Engineer: The target is a monooxygenase from Corallincola: MTDVILEIHFHSRGPWHQQLEDACRGLAEEIAQAPGLKWKIWTENRDTRLAGGIYLFANEADAEDFLLAHRKRLEALGVTEFESHLYEVNEQLSLITRAPL

The starting nanobody, numbered sequentially along its chain, is: EVQLVESGGGLVQPGGSLRLSCAASGRISDSYIMAWFRQAPGQEREFVAGIALIFGTSLYADSVRGRFTNSRDNSKNTLYLQMNSLRAEDTAVYYCAALSYTFDRNGNIIYKADYWGQGTLVTVSS

Structure prediction before any mutation:
Amino acid sequence: MTDVILEIHFHSRGPWHQQLEDACRGLAEEIAQAPGLKWKIWTENRDTRLAGGIYLFANEADAEDFLLAHRKRLEALGVTEFESHLYEVNEQLSLITRAPL
Amino acid sequence: EVQLVESGGGLVQPGGSLRLSCAASGRISDSYIMAWFRQAPGQEREFVAGIALIFGTSLYADSVRGRFTNSRDNSKNTLYLQMNSLRAEDTAVYYCAALSYTFDRNGNIIYKADYWGQGTLVTVSS
Repeated sequence: MTDVILEIHFHSRGPWHQQLEDACRGLAEEIAQAPGLKWKIWTENRDTRLAGGIYLFANEADAEDFLLAHRKRLEALGVTEFESHLYEVNEQLSLITRAPL
Repeated sequence: EVQLVESGGGLVQPGGSLRLSCAASGRISDSYIMAWFRQAPGQEREFVAGIALIFGTSLYADSVRGRFTNSRDNSKNTLYLQMNSLRAEDTAVYYCAALSYTFDRNGNIIYKADYWGQGTLVTVSS
């Protein structure tokens, strides 16, 4: 089984930083329970108005299932246009650079 | 404690416009959706429009899409509903609400209205 990265990013009008933390604490707790998720790095760029995250999953099937459910969550909050990308992880190279796999 | 107060209702002819306001007293978490509901006589309250405070995106019921526009003024802690091309079936008491929400395992949203305003009457009559 090969670890996979799911990358999701979308336009956001905010909030950012502390206010984002406060608004998303419940969502983060739900995401933490996603099957196969090893970790998520929450990303934000206020200058370009992009929000999203980078997710490490234990397998592609779990990442795809999560994306399907998460698309519904984002759409329910009015986010209808976003980019998502799924990547295989090169484990040997990533470990050399100390990736937390 | 949060209080929501609506204003701007009134009598208008079909095809006309009204702008509703909802002033919030107190802090509302950015994890809320600020929404408008309406209730016609003998009917249940129905969702009209909302703004998810996270990401700042608007949501509309199909029956009002393209005719109603909601917006928010963060500096005044106020939610607006611009209603254009009004029809007789838009006649209702309009309520402002603050919705908390959760998601089920499949990503479906589940709403709960934690705060309601008192309502403002909109009558569309020829």

Analyst: All structures and binding outcomes here come from computational prediction, and none is measured.

Engineer: The binder's F103, in CDR3, rests against target helix residues L27, R73 and L77. Does F103→Y strengthen the hold?

Analyst: No, predicted binding gets much weaker, with no reliable placement for the binder. The added hydroxyl may be hard to accommodate beside those leucines.

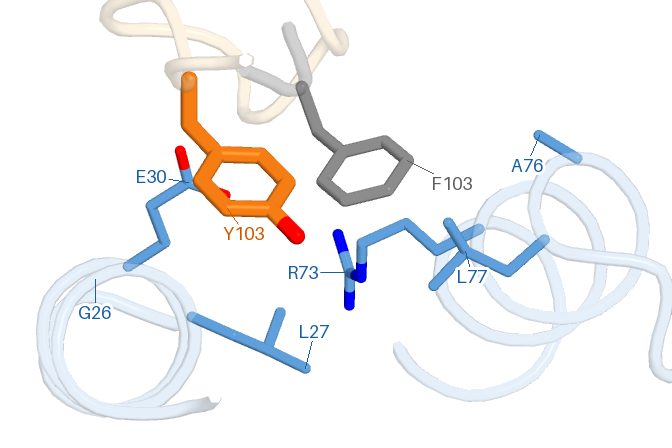
F103→Y overlaid near target L27, R73 and L77, with the old side chain gray, the new one orange and target residues blue. Throughout, dashed lines are the polar contacts of just the one model drawn; the text goes by what most predictions agree on, which may be fewer bonds.

Engineer: Binder L59 in CDR2 skims target E75 through G78, and N106 in CDR3 grazes target A69 and K72. Does L59→V/N106→V cost us anything?

Analyst: No cost; predicted binding holds, but the running best stays. V59 makes no lasting contact and V106 remains peripheral. The binder shifts, its F55 replacing D30 against target P15 and losing backbone hydrogen bonds to target R13 and G14.

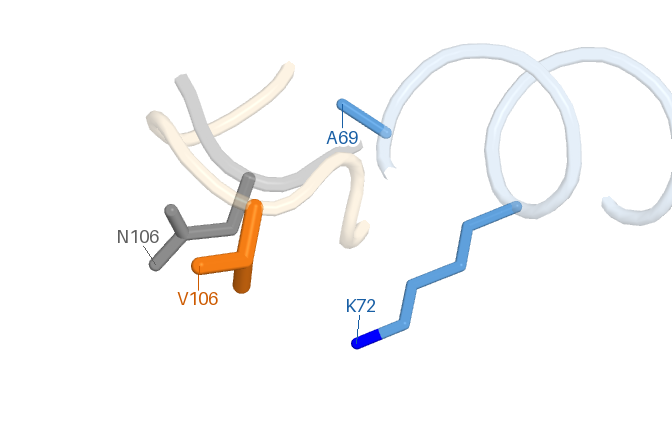
N106→V with target A69 and K72.

Engineer: Y101 in the binder's CDR3 leans on target L77. Good or bad for binding: Y101→W?

Analyst: Very bad, as modelled. No dependable pose emerges, perhaps because the larger indole ring doesn't fit.

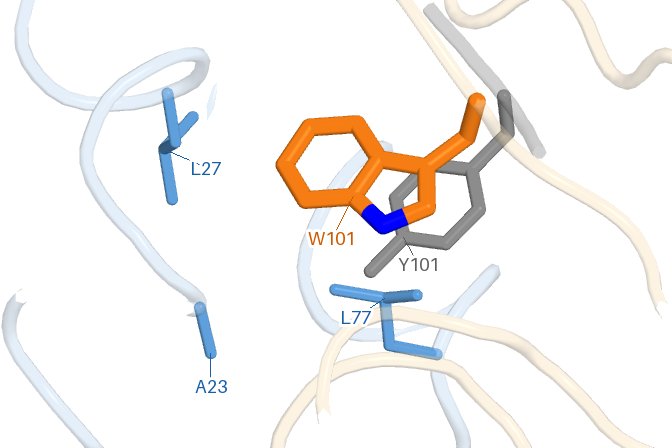
Y101→W overlaid near target A23, L27 and L77.

Engineer: In CDR2, binder F55 packs against target F10 and V79 and pairs backbones with R13 and G14. Binder G56 also hydrogen-bonds to target R13. Does F55→M/G56→Y tighten binding?

Analyst: No, predicted binding falls sharply, and the complex is uncertain. Losing the aromatic ring or crowding the target loop with tyrosine could each be responsible.

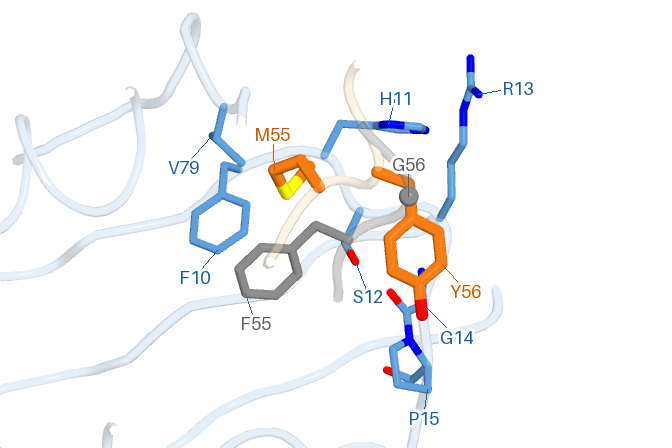
F55→M/G56→Y overlaid near target F10, R13, G14 and V79.

Engineer: G107 in the binder's CDR3 brushes target A69, K72 and R73. Is there a cost to G107→I?

Analyst: Yes, a large predicted loss, with no trustworthy pose. A bulky, branched residue may not fit so near that helix.

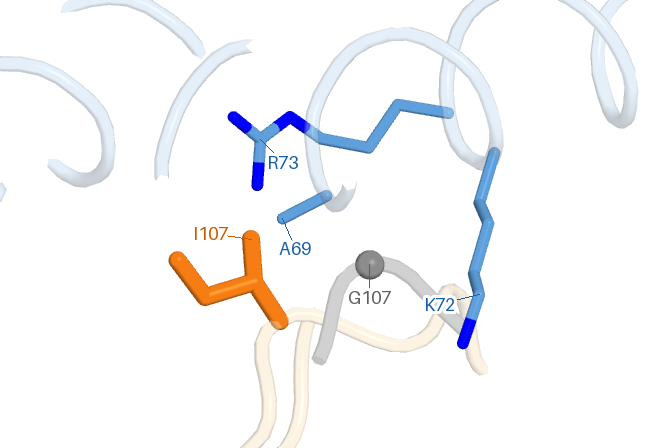
G107→I overlaid near target A69, K72 and R73.

Engineer: In CDR1, binder R27 has no consistent contact, while D30 touches target P15. Good or bad: R27→Y/D30→E?

Analyst: Neither, by prediction, so we keep neither. The tyrosine also stays unengaged, the longer glutamate meets target A23 instead, and binder G56 loses its bond to target R13. These changes appear to balance out.

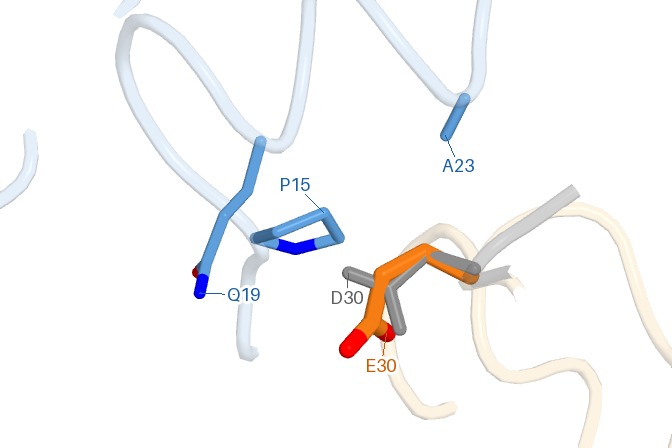
Binder D30→E with target P15, Q19 and A23.

Engineer: Binder F55 lies against target F10 and V79, and N106 only skims target A69 and K72. Does F55→M/N106→I strengthen binding?

Analyst: No, it is predicted to be far weaker, with no settled placement. Both variants containing M55 fare badly, suggesting that the ring matters, though neither isolates it.

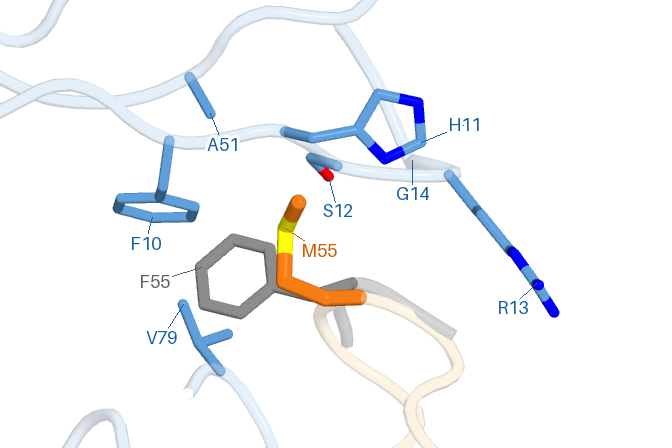
F55→M overlaid near target F10, R13, G14 and V79.

Engineer: Binder T57 in CDR2 hydrogen-bonds to target L77's backbone and touches G78, while binder Y101 meets that same leucine. Does T57→A/Y101→V cost anything?

Analyst: Yes, much of the predicted binding is lost, and the pose is unclear. Alanine lacks the hydroxyl and valine offers less surface than a ring, so either could loosen the grip on target L77.

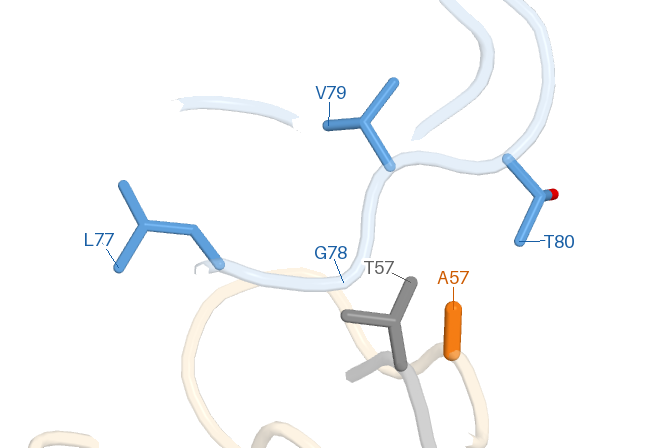
T57→A with target L77, G78 and V79.

Engineer: Binder D30 sits against target P15, and R105 in CDR3 grazes target A69. Good or bad: D30→N/R105→K?

Analyst: Good, in the prediction, and this becomes the running best. Both keep their contacts, and binder F55 picks up target S12. A neutral amide may suit the nonpolar proline better than a charge does, but the substitutions can't be separated.

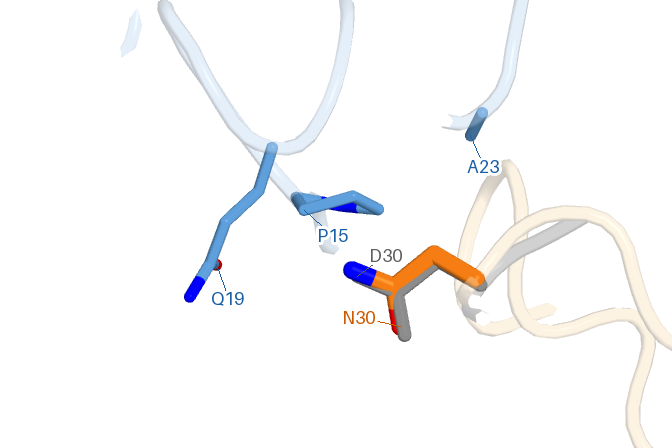
D30→N with target P15, Q19 and A23.

Engineer: Binder Y101 still rests on target L77. Does Y101→F strengthen the hold?

Analyst: Yes, it strengthens predicted binding, and we carry it forward. F101 meets the same leucine, so the contacts don't explain the gain. A plain ring may suit that greasy surface somewhat better.

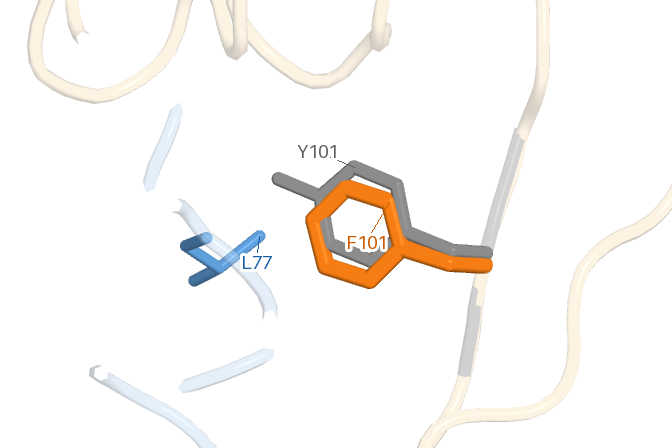
Y101→F with target L77.

Engineer: Binder N30 now touches target P15 and A23, and I109 in CDR3 lies on target A76. Do we lose anything with N30→S/I109→P?

Analyst: Yes, predicted binding drops steeply. S30 keeps only target A23, while P109 retains A76. Binder S31 leaves target A23, and binder F55 leaves target S12. Serine may be too short, or proline may distort CDR3.

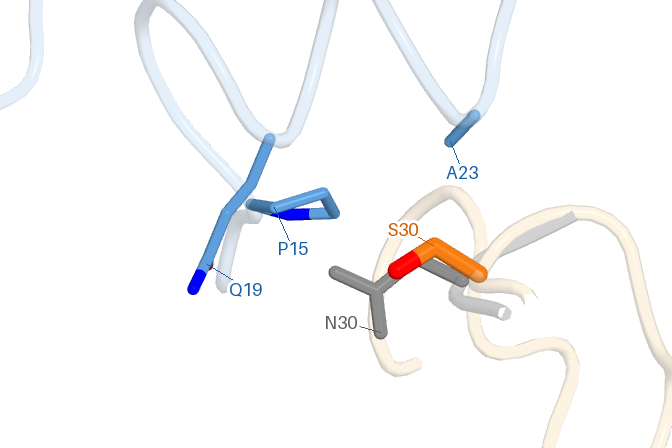
N30→S with target P15, Q19 and A23.

Engineer: Binder G56 pairs backbones with target G14, and G107 lightly touches target A69, K72 and R73. Good or bad: G56→S/G107→S?

Analyst: Good, as computed, giving a new running best. S56 keeps the pairing, packs against target R13, and adds hydrogen bonds to R13 and G14. S107 settles against target A69 and K72 and hydrogen-bonds to R73, while binder N106 and N108 bond to target K72.

Binder F55 trades target L77 for C24, and binder F103 leaves target L27. Serine seems small enough for both sites while supplying a hydroxyl, though neither substitution earns the credit alone.

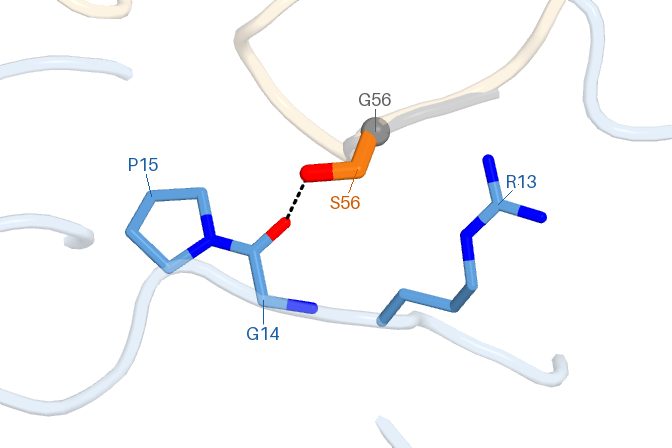
G56→S with target R13, G14 and P15.

Engineer: Binder F103 now contacts target E30, R73 and L77, and S107 holds target A69, K72 and R73. Does F103→I/S107→E improve binding?

Analyst: No, modelled binding gets much weaker. The binder shifts, putting I103 on target A69 and K72 and E107 on target L68. Binder F55 and F101 gain contacts, but N30, S31 and S56 lose packing. The ring may be needed to set the pose, or glutamate may be too long.

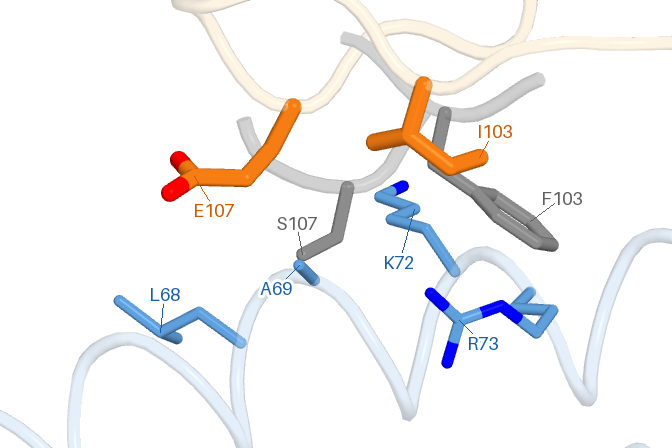
F103→I/S107→E with target L68, A69, K72 and R73, the old binder overlaid.

Engineer: Binder S56 bonds to target R13 and G14, and F103 lies against target E30, R73 and L77. Does S56→D/F103→D cost us anything?

Analyst: Yes, the predicted loss is large. D103 forms a salt bridge with target R73, but D56 loses its hold on the loop. Binder N30 and S31 lose packing and N106 loses its bond, despite new contacts from F55, F101 and I109. A charge pair apparently can't make up for all that.

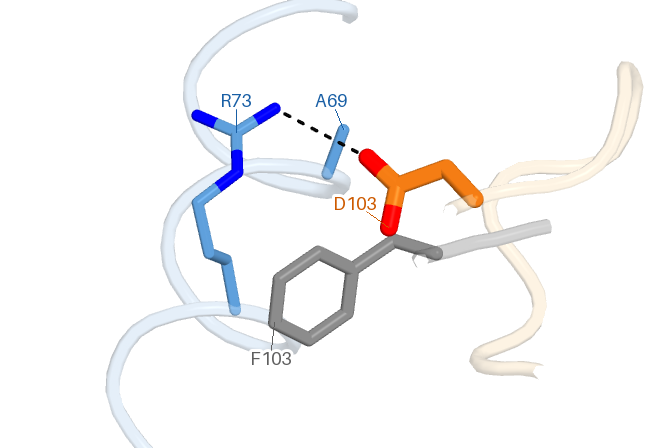
F103→D with target A69 and R73, the old binder overlaid.

Engineer: Binder S31 in CDR1 touches target A23, and T57 bonds to target L77's backbone beside G78. Good or bad: S31→T/T57→V?

Analyst: Very bad, by prediction. T31 keeps target A23 and V57 keeps G78, but the bond to L77 goes. Nearby, binder I54 and F55 lose packing, and S56 loses a bond as F55 gains one. Valine has threonine's shape without its hydroxyl, making that group the likely culprit.

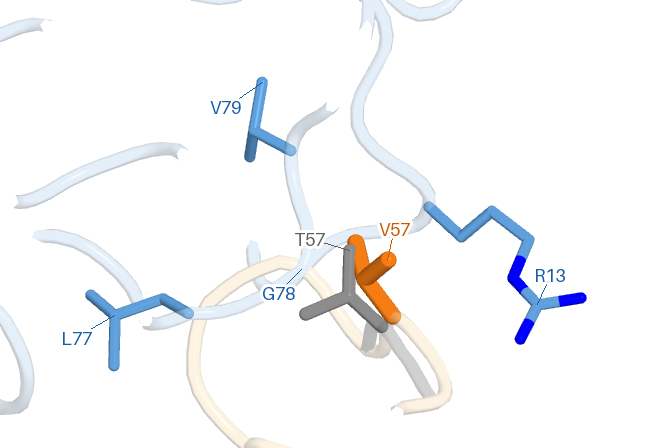
T57→V with target R13, L77, G78 and V79.

Engineer: Binder T57 has that same hydrogen bond, and Y111 in CDR3 just brushes target A76. Does T57→S/Y111→S strengthen binding?

Analyst: No, predicted binding stays roughly where it was, and the running best stands. S57 keeps both the bond and target G78, while S111 falls out of contact. Binder L59 replaces I54 against target L77, and binder S56 loses its bond to target R13. At 57, the hydroxyl seems more important than the methyl.

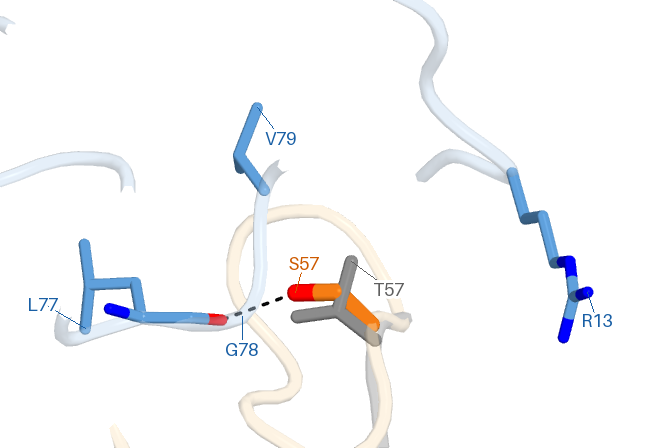
T57→S with target R13, L77, G78 and V79.

Engineer: Binder L59 now packs against target G78, and F103 against target E30, R73 and L77. Is there a price for L59→F/F103→R?

Analyst: Yes, a heavy predicted one, with no credible pose. Arginine might pair with target E30, but would also bring a positive charge beside target R73 and L77. The larger F59 could contribute too.

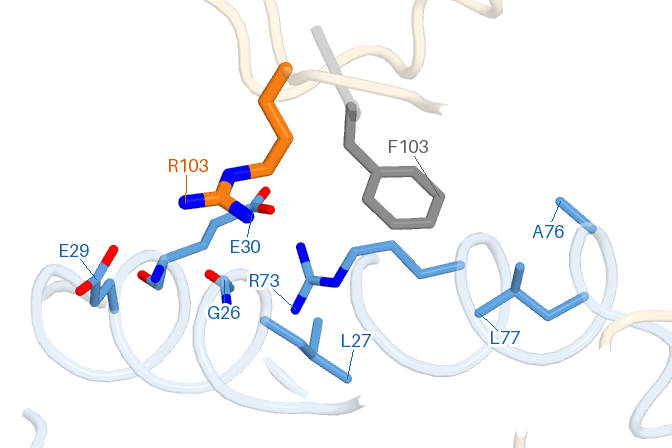
F103→R overlaid near target E30, R73 and L77.

Engineer: Binder F103 has those same neighbours, and N106's backbone bonds to target K72. Good or bad: F103→R/N106→T?

Analyst: Very bad in the prediction, again without a reliable placement. R103 is the shared substitution, so it is the likelier cause, although it never appears alone.

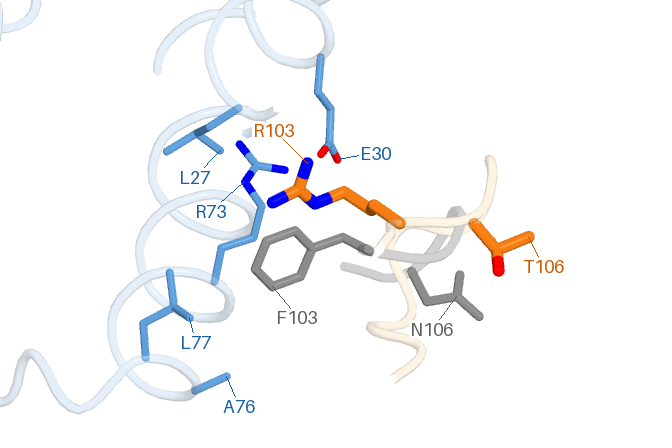
F103→R/N106→T overlaid near target L27, E30, R73 and L77.

Engineer: Binder S31 meets target A23, and F101 meets target L77. Does S31→T/F101→Y strengthen the hold?

Analyst: No, predicted binding is about level, so the running best stays. Both contacts persist, binder L59 replaces I54 against target L77, and binder F103 leaves target E30. T31 looks tolerable, which points further toward V57 in the earlier loss. Phenylalanine's advantage at 101 may be modest or depend on its surroundings.

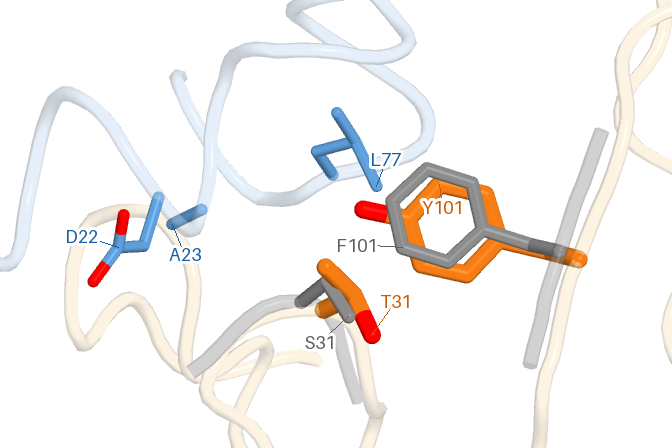
S31→T/F101→Y with target D22, A23 and L77.

Engineer: Which design comes out best overall?

Analyst: The one carrying D30→N/G56→S/Y101→F/R105→K/G107→S. It is predicted to bind far better than the start, with moderate confidence in the interface.

Its sequence is: EVQLVESGGGLVQPGGSLRLSCAASGRISNSYIMAWFRQAPGQEREFVAGIALIFSTSLYADSVRGRFTNSRDNSKNTLYLQMNSLRAEDTAVYYCAALSFTFDKNSNIIYKADYWGQGTLVTVSS

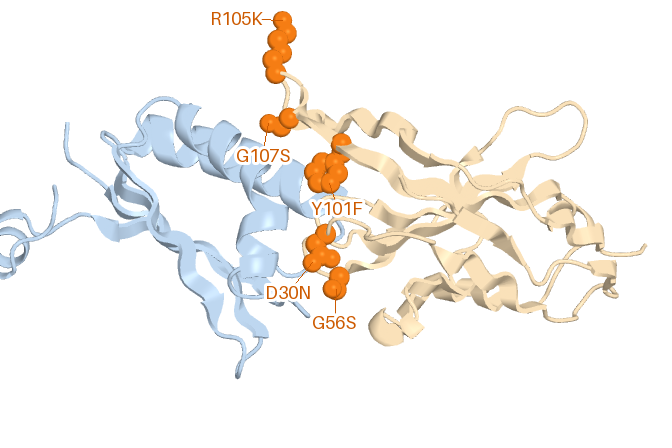
The final complex, with the target pale blue, the binder pale orange and side chains that differ from the start as orange spheres.

Engineer: What does this target want from a binder?

Analyst: The predictions favor nonpolar cover for target L77, supplied by binder A52, I54, F101 and F103, with binder F55 against target F10 and C24. Position 103 looks especially demanding, since even tyrosine fares badly. Position 101 accepts phenylalanine or tyrosine.

Around that core, they favor small hydrogen-bonding side chains on the binder: serine at 56 for target R13 and G14, threonine or serine at 57 for target L77's backbone, and serine at 107 for target R73. Binder N30 and S31 cover target P15 and A23, while binder N106 and N108 bond to target K72.

The clearest things to avoid are tyrosine at 103, tryptophan at 101 and isoleucine at 107. Paired substitutions also argue, less directly, against replacing F55, putting a charge at 103, placing bulk or charge at 56, and removing the hydroxyl at 57.